# A minibinder for an Aristolochia SKP1 component POZ domain-containing protein

Target sequence: MSNVKLRSSNGEDFLVRKAAALQYSEKIKAVIANLPATLDVVPLVTVTSHVLQKVTDYCNTKSAMGGEGAEKESGWEARFVQDMDLLSLYDLAVAATDLGIPDLFDLAYESLGERVRSAEELGVSYKVQDDVFFHSNCPSEILE

Starting binder: QRSLAERIFERFRRAFERTREAFRRYWASAGSGDGTADRRRPLDDPAQRLRRYILLLEALEEAARQ

Computed backbone of the complex, before any changes:
């Protein structure tokens, strides 16, 4: 039931269940193992508040669901990522890599992949009259 | 004949998969011996390029929603 305080690069603190952090994050586990006894905060200098909020929500939710494998559908993960914009999903994948949370990385990257495939189908079917769009939004090295 | 859109998405899929593999290799090596500290993140240029593709995709999703 105990919690750990995680401090974002912005200096904002978020609570995560200690058991979940130790189970899912190799980096947080390692930091806690070396934390001076006088400190009760894990500084995460590479993770912004926005992303850290999603990280802590993921870990706490997954921990609460861990004993539910039977009937409990796994729709919560799909809902967890479904309202995120693409940049947030990418930033989450990078943070999951930094924090050593492979399940979160896979969730974010799988969601990105689905969004890429959907956008490709739309782009291919739509974009004949919109070459100006591509020239305006793509770096020139991509257009070559 | 391949359209501009098709060529851009082919490049994006390659960058997307290369970046995924780079993250997985970084992750696997980090777990085996972090004493080799100087591990770099997935290559800076591919990661920055992937982020730009992602911005393009957000613009396409918005345009398609019209």

All structures and binding outcomes here are predictions from modelled interfaces, not measurements.

## The nonpolar faces of the binder's helices

Problem: Would one expect the Phe16 to Leu variant to bind less well than the working design, which for now is the starting binder?

Solution: Yes, it is predicted to bind less well. In helix 1, Phe16 rests against target Tyr109, Leu112 and Gly113, and the Leu variant cannot be placed reliably. Glycine has no side chain, so it probably leaves a flat patch that a ring covers better. Phe16 stays.

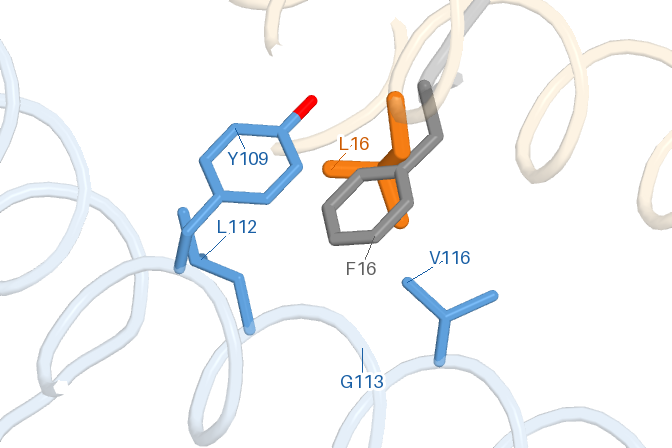
Phe16 to Leu near target Tyr109, Leu112 and Gly113, with the old side chain gray, the new one orange and target residues blue. In every panel, a dashed line is a polar contact in that particular model; the discussion ignores those that don't recur across predictions.

Problem: Is the Ile54 to Trp variant predicted to bind better or worse?

Solution: Far worse. Ile54, in helix 2, sits against target Leu86 and Tyr90. The variant has no dependable bound structure, perhaps because the bulky indole cannot fit there. Ile54 is kept.

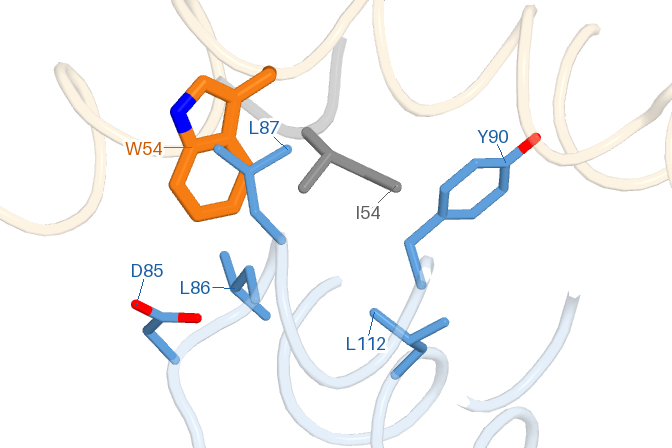
Ile54 to Trp, overlaid on the earlier pose, near target Leu86 and Tyr90.

Problem: Is Ile8 to Val harmful or helpful to the modelled complex?

Solution: Neither; it is roughly neutral. Early in helix 1, Ile8 meets target Phe134 and Leu143. Val keeps Phe134 and trades Leu143 for Cys138 and Ile142, so either branched, nonpolar side chain seems to serve. The working design is unchanged.

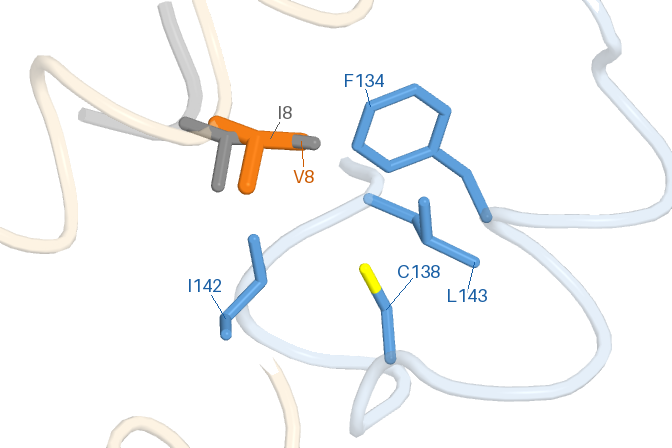
Ile8 to Val near target Phe134, Cys138, Ile142 and Leu143.

Problem: A quick check on Tyr26 to Thr: predicted gain, loss or wash?

Solution: A wash. Late in helix 1, Tyr26 only grazes target Thr97, while Thr settles against it. Binder Trp27 also gains contact with Thr97, but binder Arg41 loses its salt bridge to target Asp98. These shifts may cancel, and Tyr26 remains.

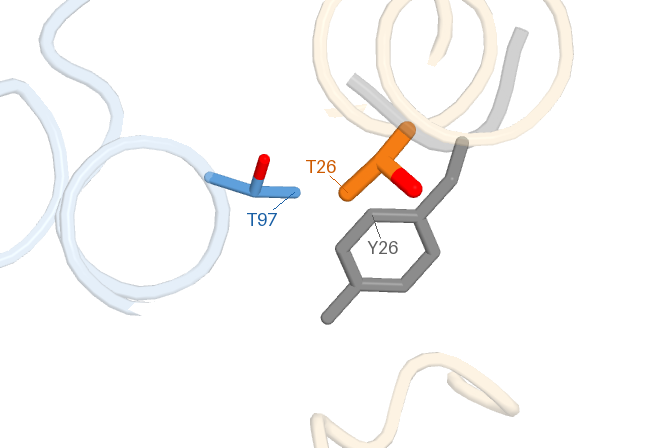
Tyr26 to Thr beside target Thr97.

## Charge and shape along both helices

Problem: Is the Leu56 to Glu variant expected to bind less well than the working design?

Solution: Yes, its predicted binding is weaker. Leu56, in helix 2, lies against target Phe134, Asn137 and Cys138, and the variant's placement is uncertain. A carboxylate probably gives up water here without finding a positive partner. Leu56 stays.

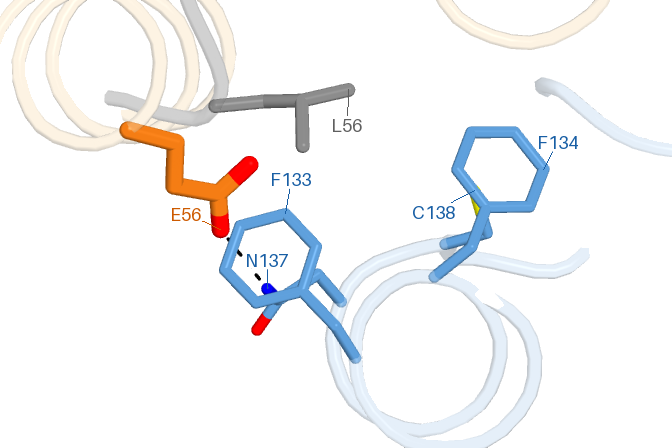
Leu56 to Glu near target Phe134, Asn137 and Cys138.

Problem: Is the Phe23 to Asp variant predicted to bind better or worse than the working design?

Solution: Far worse. Phe23, in helix 1, covers target Thr97 and Phe105, and no reliable complex emerges with Asp. Removing the ring and putting a charge on a largely nonpolar patch could both contribute. The substitution is dropped.

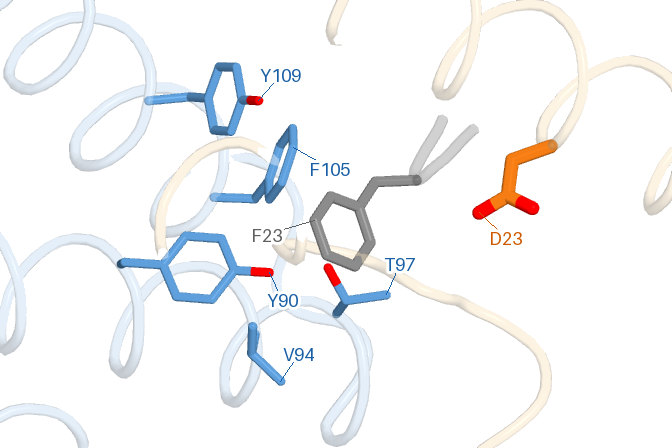
Phe23 to Asp, overlaid on the earlier pose, near target Thr97 and Phe105.

Problem: Does Arg51 to Leu harm or help predicted binding?

Solution: It harms it greatly. From helix 2, Arg51 lies along target Leu87 and Tyr90 and forms a salt bridge with Asp91. The variant's pose is unreliable. Leu is shorter, branched and uncharged, and this result cannot say which difference matters. Arg51 is retained.

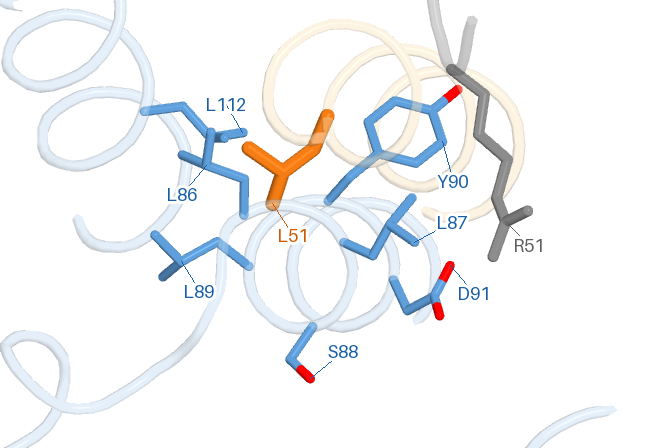
Arg51 to Leu, overlaid on the earlier pose, near target Leu87, Tyr90 and Asp91.

Problem: Is Leu60 to Ile a computed gain, loss or wash?

Solution: A wash. Late in helix 2, Leu60 touches target Phe133 and Phe134. Ile keeps Phe133 and exchanges Phe134 for Ala119, which suggests that nonpolar bulk matters more here than exact shape. The working design keeps Leu60.

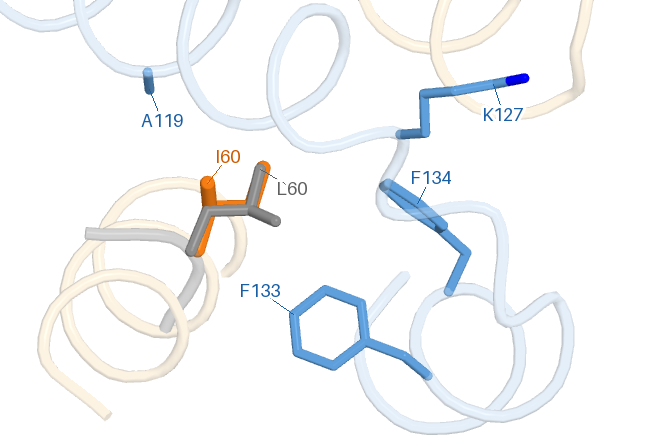
Leu60 to Ile near target Ala119, Phe133 and Phe134.

Problem: Would one expect the Arg11 to Tyr variant to bind less well?

Solution: Yes, that is the prediction. Arg11 reaches from helix 1 to the target's C-terminus, hydrogen bonding to the backbone of Ile142 and Glu144. The variant has no well-defined pose. Tyr lacks the positive charge and flexible reach that probably suit this acidic tail, and Arg11 stays.

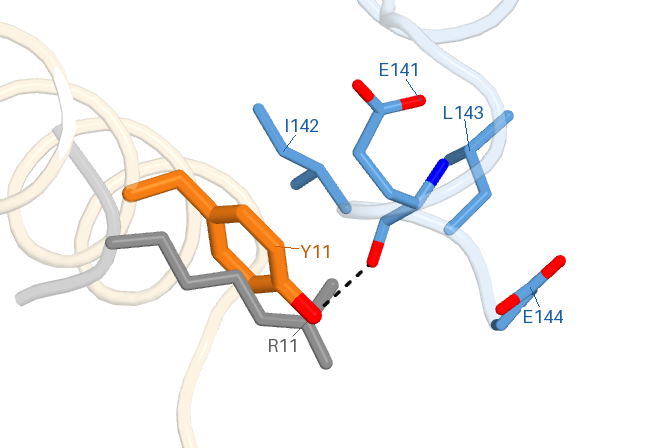
Arg11 to Tyr near target Ile142 and Glu144.

Problem: Is modelled binding better or worse with Phe16 to Val?

Solution: Far worse. Nothing can be said reliably about what replaces the ring's contacts with target Tyr109, Leu112 and Gly113. Val is smaller than Leu and less suited to a helix, either of which could explain the steeper decline. Phe16 is kept.

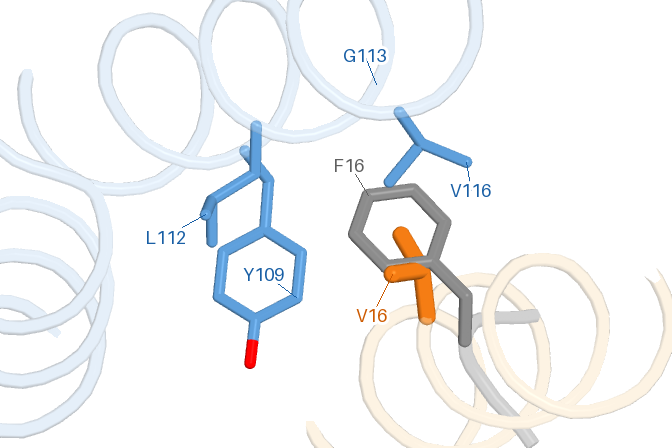
Phe16 to Val near target Tyr109, Leu112 and Gly113.

Problem: Is Leu60 to Gly predicted to be harmful or helpful?

Solution: Harmful. Gly removes the side chain that meets target Phe133 and Phe134, and the modelled complex becomes uncertain. Since Ile is tolerated, the likely causes are lost nonpolar bulk and a more flexible helix. Leu60 remains.

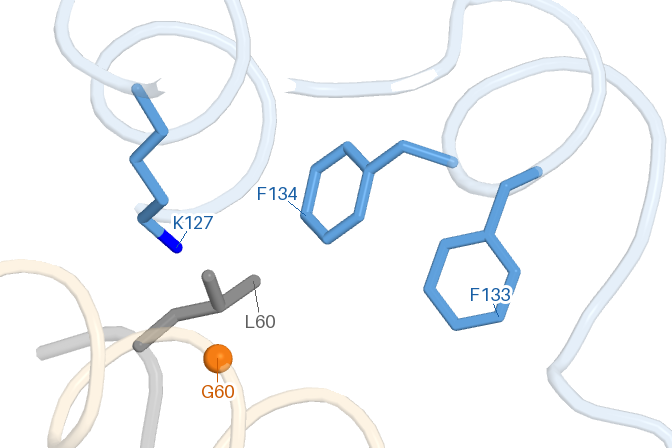
Leu60 to Gly near target Phe133 and Phe134.

## The helix ends and their neighbours

Problem: A quick check on Trp27 to Phe: gain, loss or wash in the prediction?

Solution: A gain. At the end of helix 1, Trp27 contacts target Glu26, Gly100 and Pro102. Phe leaves Glu26, keeps Gly100 and Pro102, and adds Thr97, Ile101 and Phe105. The smaller ring appears to sit more snugly in this mostly nonpolar corner. Phe27 enters the working design.

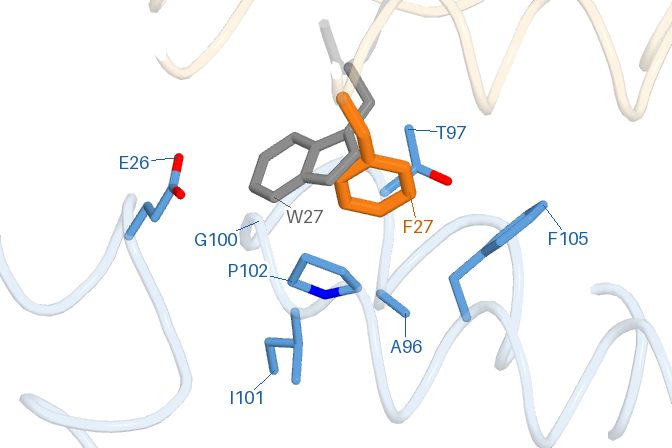
Trp27 to Phe near target Thr97, Gly100, Ile101, Pro102 and Phe105.

Problem: Is the Glu58 to Pro variant expected to bind less well?

Solution: Yes, its predicted binding is much poorer. Although close to the like charge of target Asp85, Glu58 hydrogen bonds to the backbone of target Leu86 and Leu87. The variant cannot be docked with confidence. Pro cannot replace those side-chain bonds and probably distorts helix 2 as well. Glu58 stays.

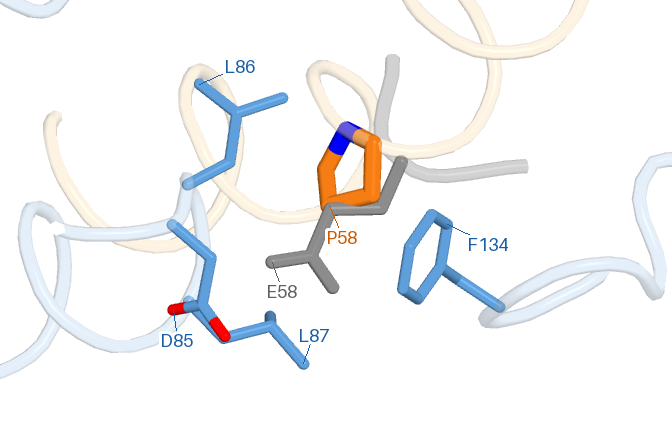
Glu58 to Pro near target Asp85, Leu86 and Leu87.

Problem: Is the Ala5 to Leu variant expected to bind better or worse?

Solution: Worse. Near the start of helix 1, Ala5 touches target Phe134, and Leu adds Gly123. However, binder Arg11 loses its hydrogen bond to target Ile142, and binder Arg24 its salt bridge to target Asp106. The extra bulk may nudge the helix out of place. Ala5 is retained.

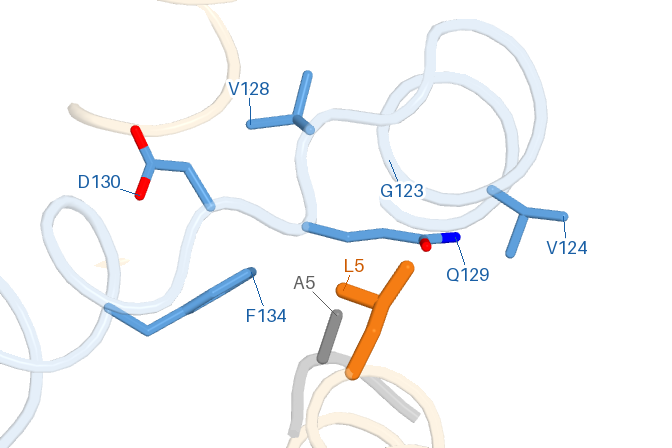
Ala5 to Leu near target Gly123 and Phe134.

Problem: Is Ala47 to Leu harmful or helpful to the modelled complex?

Solution: Helpful. Early in helix 2, Ala47 makes a backbone hydrogen bond to target Tyr90. Leu keeps it and also leans on the ring, a plausible source of the gain. Binder Arg40 gains a salt bridge to target Asp98, while those of binder Arg24 and Arg51 disappear, so Arg51's bridge seems dispensable here. Leu47 is carried forward.

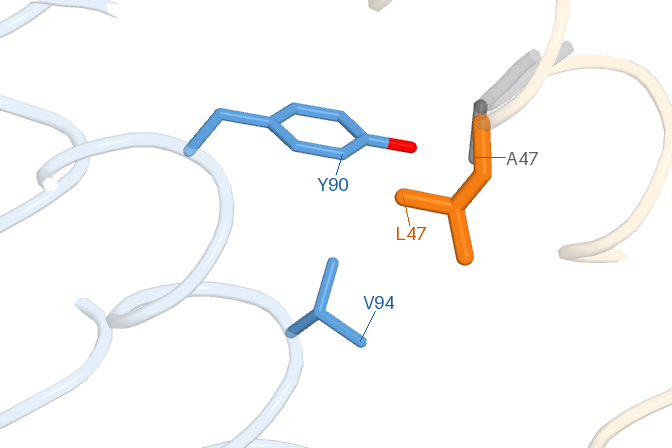
Ala47 to Leu near target Tyr90 and Val94.

## Binder positions 5 and 57

Problem: Does Ala5 to Phe come out as a predicted gain, loss or wash?

Solution: A loss. Where Ala meets only target Phe134, the ring also reaches Glu120, Gly123 and Val124. Yet binder Arg11 loses its hydrogen bond to target Glu144, and binder Phe27 slips off target Thr97 and Phe105. As with Leu, local bulk seems to disturb contacts farther along the helix. Ala5 stays.

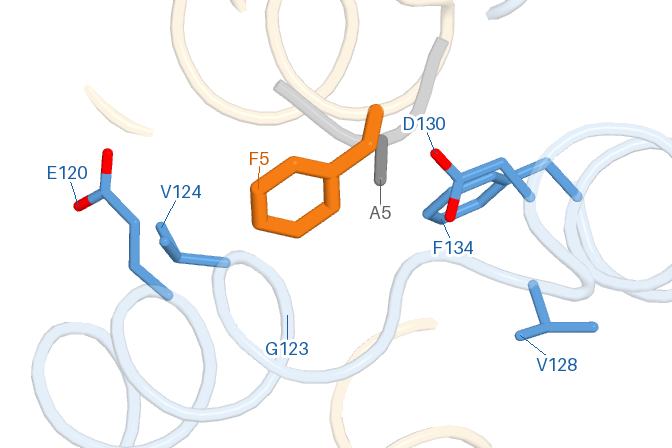
Ala5 to Phe near target Glu120, Gly123, Val124 and Phe134.

Problem: Would one expect the Leu57 to Ile variant to bind less well?

Solution: No; it is predicted to bind far better. In helix 2, Leu57 touches target Leu86, Val116 and Ala119, and Ile gives up Ala119, so local contacts do not explain the gain. Elsewhere, binder Phe9 reaches target Val116, and binder Arg20 gains a backbone hydrogen bond to target Tyr109 and a salt bridge to Glu110. Binder Ala5 and Ile8 leave target Phe134. The shifted branch point may let helix 1 seat better. Ile57 joins the working design.

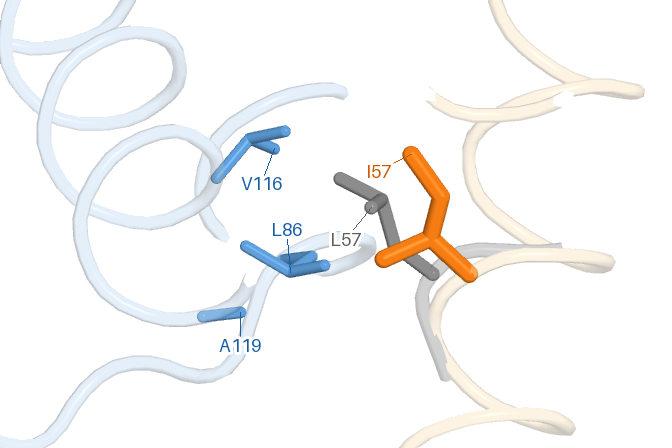
Leu57 to Ile near target Leu86, Val116 and Ala119.

Problem: With Phe27, Leu47 and Ile57 in place, is Ala5 to Leu predicted to bind better or worse?

Solution: Worse. Ala5 now rests on target Ser125, whereas Leu only brushes Val128 and Asp130, and binder Ile54 loses touch with target Leu87. Even in these altered surroundings, the position seems to suit a small residue. Ala5 is kept.

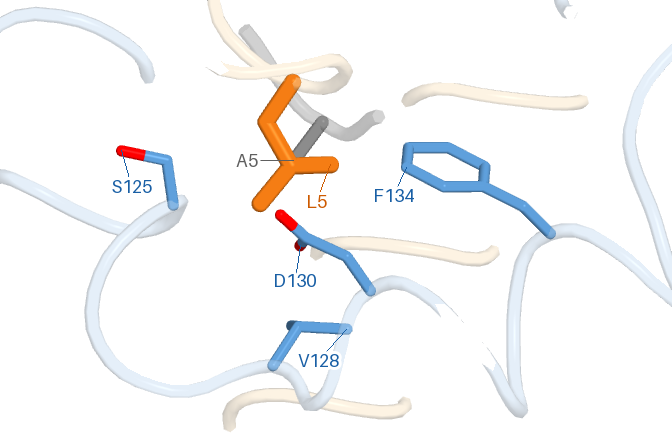
Ala5 to Leu near target Ser125, Val128 and Asp130.

## What this target wants from a binder

The best design combines Trp27 to Phe, Ala47 to Leu and Leu57 to Ile. It is predicted to bind far better than the starting binder, with a confidently modelled interface.

Final binder: QRSLAERIFERFRRAFERTREAFRRYFASAGSGDGTADRRRPLDDPLQRLRRYILLIEALEEAARQ

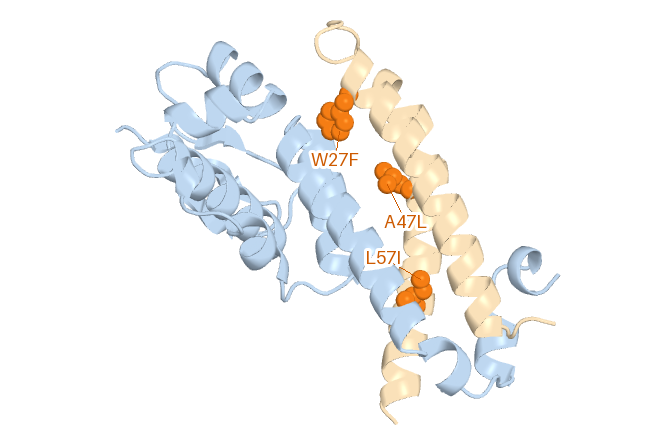
The whole final complex, with the target pale blue, the binder pale orange and side chains that differ from the start as orange spheres.

On helix 1, the predictions favor aromatic rings: Phe16 over target Tyr109, Leu112 and Gly113, and Phe23 and Phe27 against target Thr97 and Phe105. On helix 2, they favor mid-sized aliphatic residues: Leu47 on target Tyr90, Ile54 on Leu86 and Tyr90, and Ile57 on Leu86 and Val116. They also favor keeping binder Arg11 by the target's acidic tail, Arg51 along target Leu87 and Tyr90, and Glu58 bonded to the backbone of target Leu87. Val8, Thr26 and Ile60 are each tolerated in the starting binder.

The predictions disfavor bulk at binder position 5, Trp at 54, smaller aliphatic residues at 16, acids at 23 and 56, Pro at 58 and Gly at 60. Overall, they favor side chains that fit without unsettling their neighbours over those that simply touch more of the target.